# Changing a nanobody's loops against an acyl carrier protein

The target is an acyl carrier protein from a Geodermatophilaceae bacterium, and the binder is a 117-residue nanobody (VHH).

Target sequence: MTSTLTDDRTEVLAALRREIGRVRPDLPADLDGAARLMTDLGLDSLDVVELVARVEESFRICVADEDWPTLRCLNRIADHVIAHSALERG

Starting nanobody: QVQLVESGGGLVQPGGSLRLSCAASRSLLAYMTTGWYRQAPGKERESVASHSRSGSTDYADSVKGRFTISRDNAKNTVYLQMNSLKPEDTAVYYCTTTDLFEGKTSWGQGTQVTVSS

In silico complex, binder last:
Amino acid sequence: MTSTLTDDRTEVLAALRREIGRVRPDLPADLDGAARLMTDLGLDSLDVVELVARVEESFRICVADEDWPTLRCLNRIADHVIAHSALERG
Amino acid sequence: QVQLVESGGGLVQPGGSLRLSCAASRSLLAYMTTGWYRQAPGKERESVASHSRSGSTDYADSVKGRFTISRDNAKNTVYLQMNSLKPEDTAVYYCTTTDLFEGKTSWGQGTQVTVSS
Repeated sequence: MTSTLTDDRTEVLAALRREIGRVRPDLPADLDGAARLMTDLGLDSLDVVELVARVEESFRICVADEDWPTLRCLNRIADHVIAHSALERG
Repeated sequence: QVQLVESGGGLVQPGGSLRLSCAASRSLLAYMTTGWYRQAPGKERESVASHSRSGSTDYADSVKGRFTISRDNAKNTVYLQMNSLKPEDTAVYYCTTTDLFEGKTSWGQGTQVTVSS
């Protein structure tokens, strides 16, 4: 029937790991979702913008300008995707 | 970081026109505010024009009506059309971008514009 929110989060995080791998192919495939994108993973601000832009296209969401600085790790991006995903036809 | 490369500068007579181009190294202009600054010899760098990601433009009073900023996000390029040039417009012109995530501004190395009197 309908998958649980935990299943959706797992799928979203898997997709996010694929997207960050396209931005930074030098990073491991199994990144910790709590790792900070800039300070722990070494992304510069434009890497993060590219990552979030790819996420917007993949999930058909629009991140408000004021929300961009809050997306500091994959877990925070996943939270945003789940709240605003294409599943809501937004 | 974004690498920005300006081109289109040169020597022009008063009343002439030039079009400056700025190529960005990343295809991310849709997510940036872009702008042009200039610095004349012995003067401080000043803002000339800006273009928000929503399409809003702003200009220094000294260039309003003569300069037009535009961008082509698909070509990842920012432009400055400069008409009715005056000797006072002589300066090194710099392209800038400011990203949404950290508000970090990237600068090009500049292109010289010289308007002979």

The site is mostly helical. It combines the target's hydrophobic M38, L46, V48, V49 and W68 with polar S45 and acidic residues such as E50, E56 and D65. Numbering runs sequentially along each chain, without an antibody numbering scheme.

The structures and the effect of every change come from computational prediction, and none of it is measured. Each mutant is built on the best design so far and compared with it, and its changes are kept only if it comes out ahead.

## M32F/D99R

M32F/D99R is predicted to impair binding severely. Beforehand, the binder's M32 (CDR1) and D99 (CDR3) both touch target L46, and D99 hydrogen-bonds to target S45. The mutant has no reliable placement on the target. A rigid ring and a long, oppositely charged side chain could each disrupt this patch, so neither can be singled out.

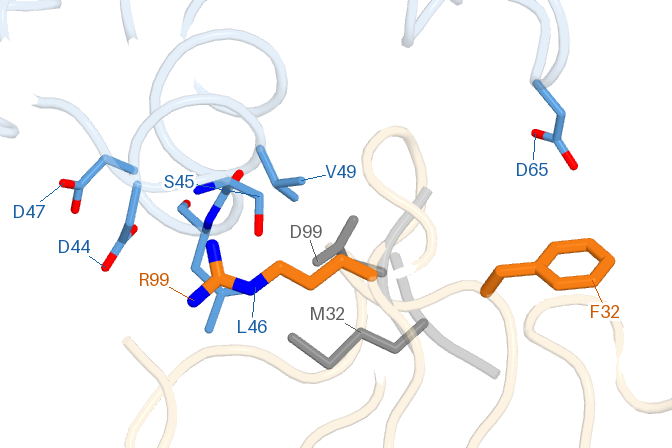
M32F/D99R laid onto the earlier design's pose near target S45 and L46, with old side chains gray, new ones orange and target residues blue. Only one of the repeated predictions is pictured each time, with dashes for its possible hydrogen bonds; the text goes by what most predictions agree on, which may be fewer bonds.

## Y31F

Y31F is computed to be unfavorable. The binder's Y31, in CDR1, lies against target V49, A53 and W68 and hydrogen-bonds to E56. Phenylalanine keeps the ring but lacks the hydroxyl, and the predicted pose becomes uncertain. The starting design seems to depend on that bond to E56.

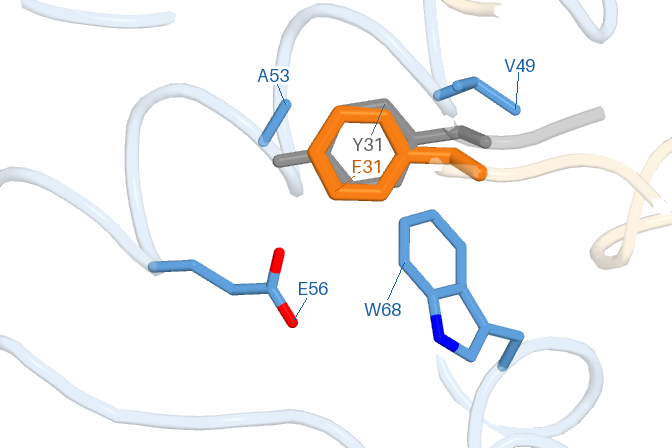
Y31F with target V49, A53, E56 and W68.

## S27R/T33P/F101Y

Together, S27R/T33P/F101Y are predicted to improve binding, and all three are carried forward. In CDR3, the binder's F101 sits among target M38, S45, V48, W68 and P69. Tyrosine keeps these neighbors, reaches target L71 and hydrogen-bonds to its backbone, a natural use for a hydroxyl at the rim of a hydrophobic patch. CDR1 positions 27 and 33 have no stable target contact before or after.

The rest of the interface shifts too. Binder R53, in CDR2, gains a salt bridge to target E56 and contact with W68, while binder Y31 loses both partners and framework V2 leaves target L46. The tyrosine is the most visible explanation, but the proline may also help by shaping CDR1.

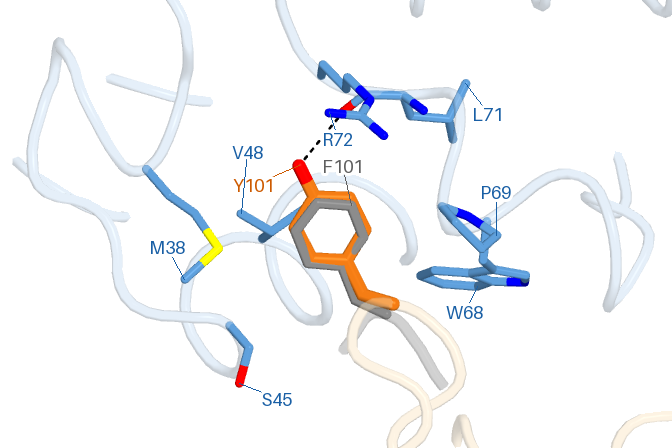
F101Y among target M38, V48, W68, P69 and L71.

## L28M/S54R

L28M/S54R leaves predicted binding about the same and is not kept. In CDR1, the binder's L28 touches target L46 and V49, whereas methionine touches only L46. In CDR2, S54 has no lasting contact, whereas arginine forms a salt bridge with target E56 and meets C62. A gain and a loss may cancel, or neither may matter much.

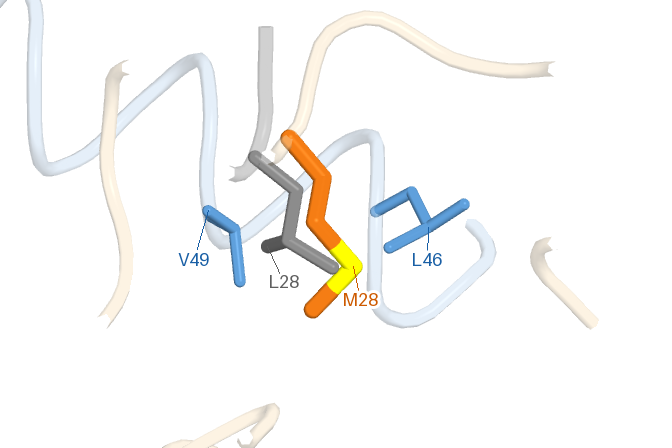
L28M beside target L46 and V49.

## L28P/Y101F

The pair L28P/Y101F is computed to be strongly unfavorable. Proline replaces the binder leucine covering target L46 and V49, and phenylalanine removes the hydroxyl that bonds to target L71. No convincing complex emerges. Phenylalanine works at 101 in the starting design, which casts suspicion on proline's backbone restriction, though the two changes are not separated.

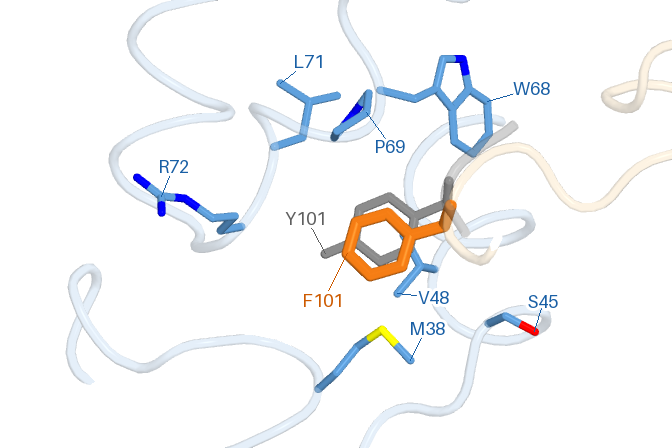
Y101F near target M38, V48, W68 and L71.

## Y31F in the S27R/T33P/F101Y background

Here Y31F is computed to be neutral, so tyrosine stays. Either ring on the binder rests against target V49 and A53. Y31 no longer hydrogen-bonds to target E56 in this background, which probably explains why its hydroxyl is now dispensable. The same change can have different effects once its surroundings move.

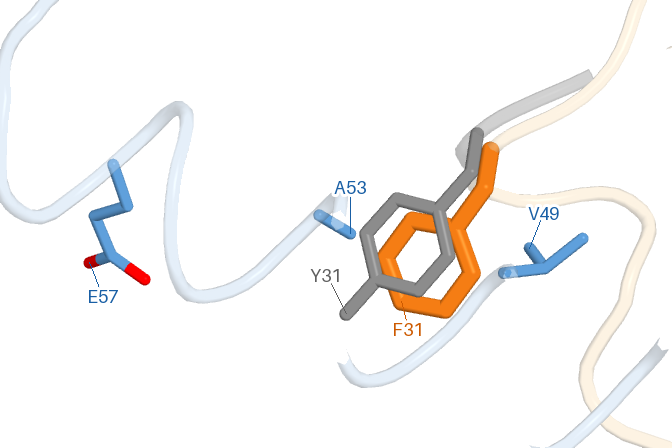
Y31F with target V49, A53 and E57.

## L28I/Y101K

With L28I/Y101K, binding is predicted to be greatly impaired, and the pose is unresolved. Isoleucine moves the branch point of the binder side chain that meets target L46 and V49. Lysine is the likelier problem, since it puts a charge where the binder's aromatic ring sits among target M38, V48 and W68.

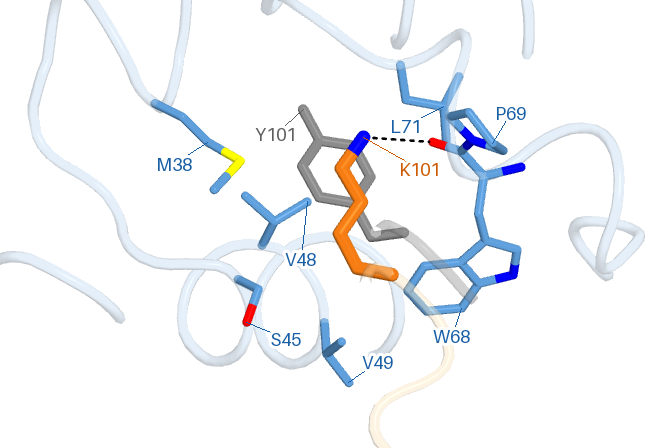
Y101K near target M38, V48, W68 and L71.

## L100V/Y101I

L100V/Y101I is computed to be highly unfavorable. The binder's L100, in CDR3, leans on target D65 and W68, and Y101 covers the adjoining hydrophobic patch. Both replacements are shorter and branch next to the backbone, and the mutant cannot be placed with confidence. Being hydrophobic is apparently not enough without the right reach and shape.

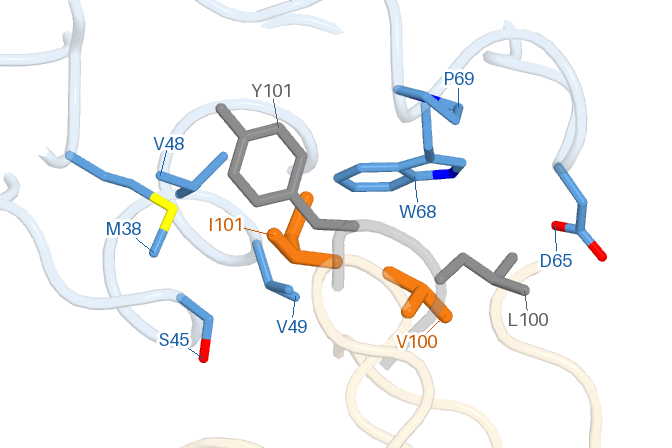
L100V/Y101I near target M38, V48, D65 and W68.

## R26I/L28I

R26I/L28I is predicted to impair binding. In CDR1, the binder's R26 touches target L46 and forms a salt bridge with D47, and isoleucine keeps only the L46 contact. I28 retains target L46 and V49 and adds E50, while binder V2 returns to L46. The added contacts bring no net benefit. The lost salt bridge could contribute, as could two beta-branched residues constraining the loop.

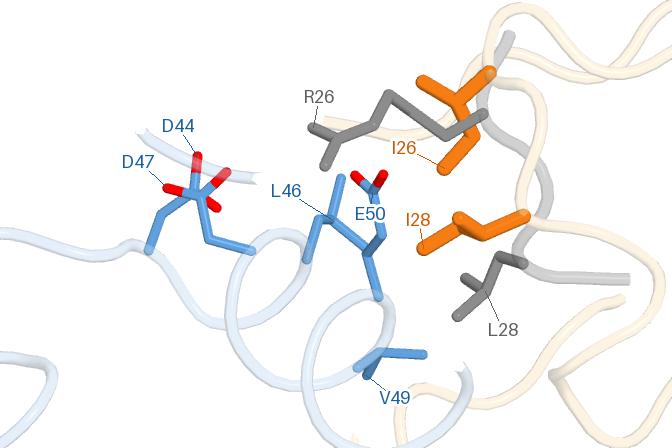
R26I/L28I with target L46, D47, V49 and E50.

## Y31F/M32I/Y101F

The combination Y31F/M32I/Y101F is computed to be very unfavorable and yields no dependable pose. Beforehand, binder Y31 meets target V49 and A53, M32 meets V49 and W68, and Y101 bonds to the L71 backbone. Y31F alone is neutral in this background, which points toward the stiffer isoleucine at 32, the missing hydroxyl at 101, or both.

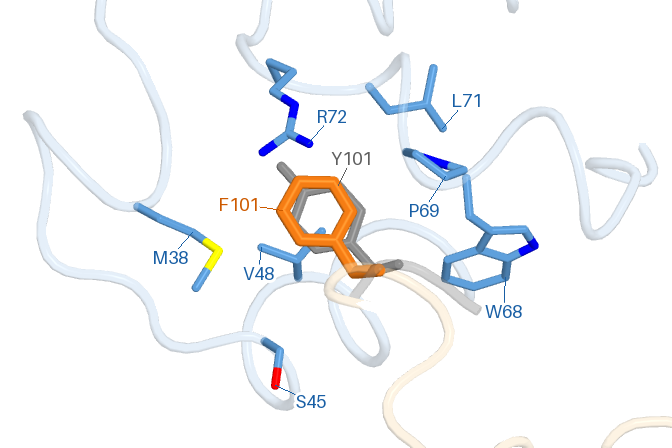
Y101F beside target M38, V48, W68 and L71.

## R26N/L28M

R26N/L28M is predicted to improve binding greatly, and both changes are carried forward. Binder N26 keeps contact with target L46 but gives up the D47 salt bridge. M28 spans target S45, L46 and V49. Binder Y31 also gains L46, while Y101 loses S45 and P69.

Both this mutant and R26I/L28I lose the D47 bridge, so it is evidently not essential. A small polar residue and a flexible methionine may let CDR1 settle better around target L46. L28M brings no net gain alongside S54R, so methionine alone cannot be credited.

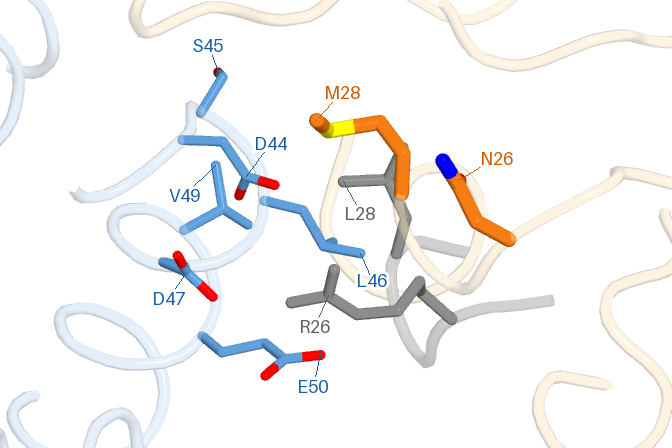
R26N/L28M with target S45, L46, D47 and V49.

## Y31L

Y31L is computed to be favorable and joins the best design so far. The binder's tyrosine touches target L46, V49, E50 and A53, while leucine touches just V49 and E50. Binder R27 now reaches target E50 and forms a salt bridge. With the tyrosine's bond to E56 already gone, a smaller side chain plausibly preserves the useful hydrophobic contact while making room for the arginine.

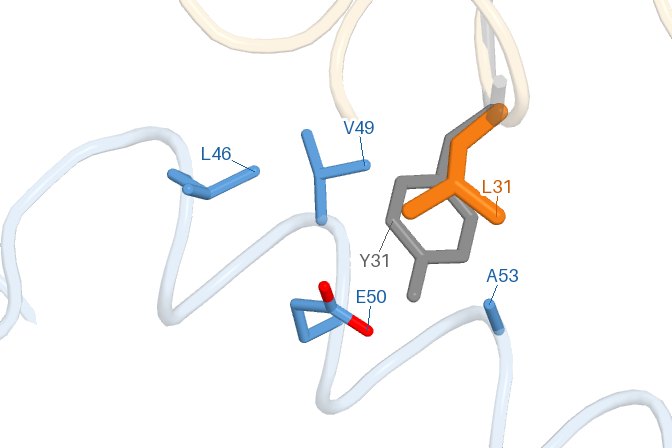
Y31L beside target L46, V49, E50 and A53.

## D99L/L100M/Y101L

Changing CDR3 with D99L/L100M/Y101L is predicted to impair binding sharply. The binder loses the groups that hydrogen-bond to target S45 and L71, along with the ring at 101, and its leucine against target D65 and W68 becomes methionine. No trustworthy pose remains. This nonpolar stretch probably lacks the directional bonds and shape that position the loop.

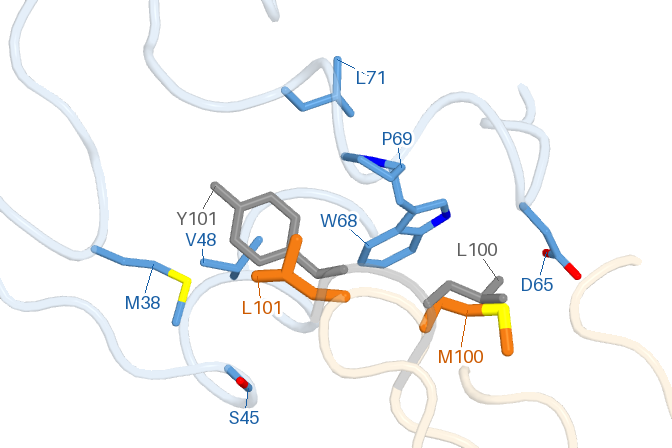
L100M/Y101L near target M38, D65, W68 and L71.

## R27S/Y101F/E102G

R27S/Y101F/E102G comes out as strongly unfavorable in the computation, with no well-defined complex. It removes binder R27's salt bridge to target E50, Y101's hydrogen bond to L71, and the E102 side chain that lies against target M38 and S45. Glycine may also loosen CDR3. Any of these losses could contribute.

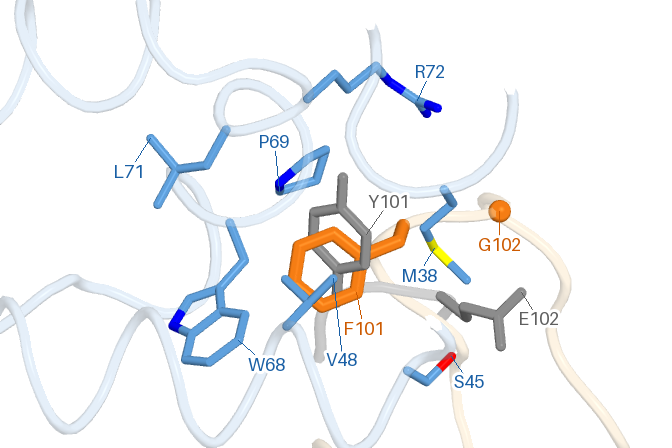
Y101F/E102G near target M38, S45, W68 and L71.

## M28Y

On its own, M28Y is predicted to impair binding substantially. The binder's methionine lies across target L46 and V49. Tyrosine keeps L46 and gains a hydrogen bond to target S45, but it leaves V49, and binder E102 loses its S45 contact. The new bond does not compensate, perhaps because the bulky ring crowds the spot where CDR1 and CDR3 meet the target.

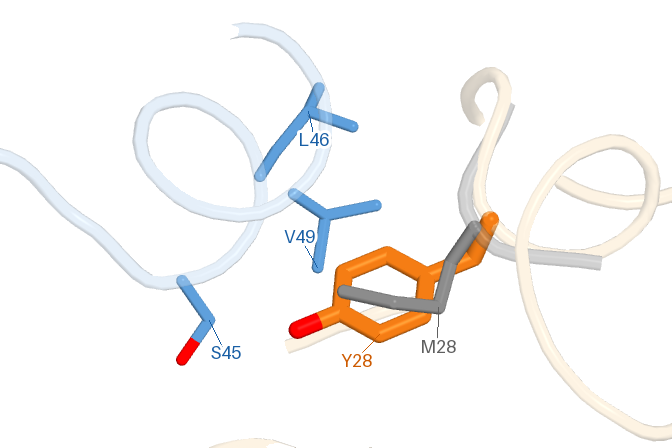
M28Y with target S45, L46 and V49.

## P33V

P33V is computed to be unfavorable by a wide margin, and the pose becomes unreliable. The binder's P33 only grazes target D65, so direct contacts do not explain this. Proline may hold the end of CDR1 in a shape this interface needs, which would also suggest a role for T33P in the earlier gain.

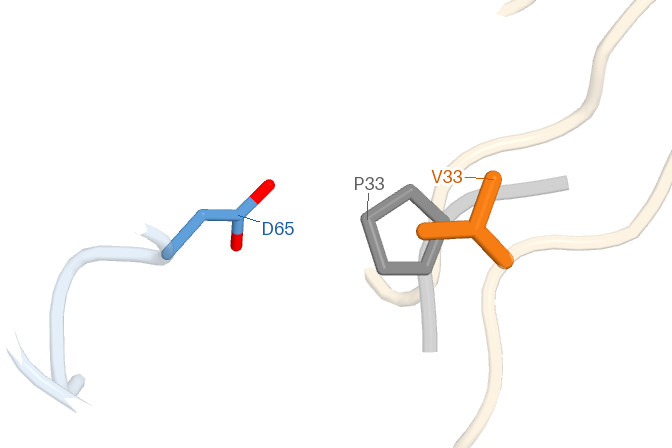
P33V near target D65.

## L31F/Y101F

Binding is predicted to be impaired by L31F/Y101F. Binder F31 keeps target V49 and E50 and adds A53, but R27 no longer lies as closely against E50. F101 retains target M38, V48 and W68 and trades L71 for contact and a backbone hydrogen bond with R72. Binder E102 gains a salt bridge to R72 and loses S45. The R72 contacts do not rescue the mutant, though either change could be responsible.

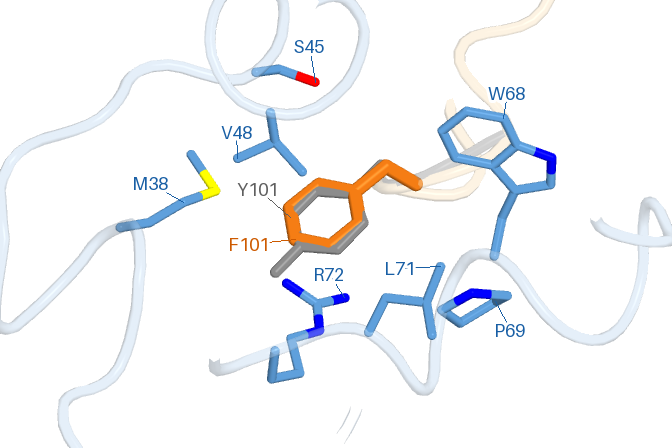
Y101F with target M38, V48, W68, L71 and R72.

## The resulting design

The best design overall carries R26N/S27R/L28M/Y31L/T33P/F101Y. It has a confidently modelled interface and is predicted to bind far better than the starting nanobody.

Final sequence: QVQLVESGGGLVQPGGSLRLSCAASNRMLALMPTGWYRQAPGKERESVASHSRSGSTDYADSVKGRFTISRDNAKNTVYLQMNSLKPEDTAVYYCTTTDLYEGKTSWGQGTQVTVSS

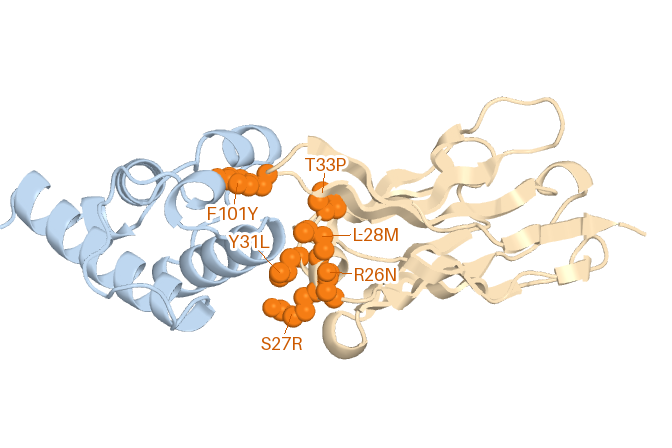
The whole final complex, with the target pale blue, the binder pale orange and side chains that differ from the start as orange spheres.

## What this target wants from a binder

In CDR3, the predictions favor tyrosine at 101, with its ring against target M38, V48 and W68 and a hydrogen bond to the L71 backbone. Around it, binder D99 bonds to target S45, L100 meets D65 and W68, and E102 meets M38 and S45. Every mutant replacing one of these binder residues in the best design so far is computed to be unfavorable, although each also carries other changes.

In CDR1, the predictions favor nonaromatic hydrophobic side chains over target L46, V49 and W68, supplied by binder M28, L31 and M32. These go with a small polar N26 and with proline at 33, which probably acts through loop shape. Binder R27 and R53 pair with target E50 and E56 at the acidic edges.

The predictions argue against tyrosine at 28 and valine at 33, and less directly against charged or aliphatic residues at 101. They also discourage adding a salt bridge or hydrogen bond for its own sake, since several mutants gain one without any computed benefit.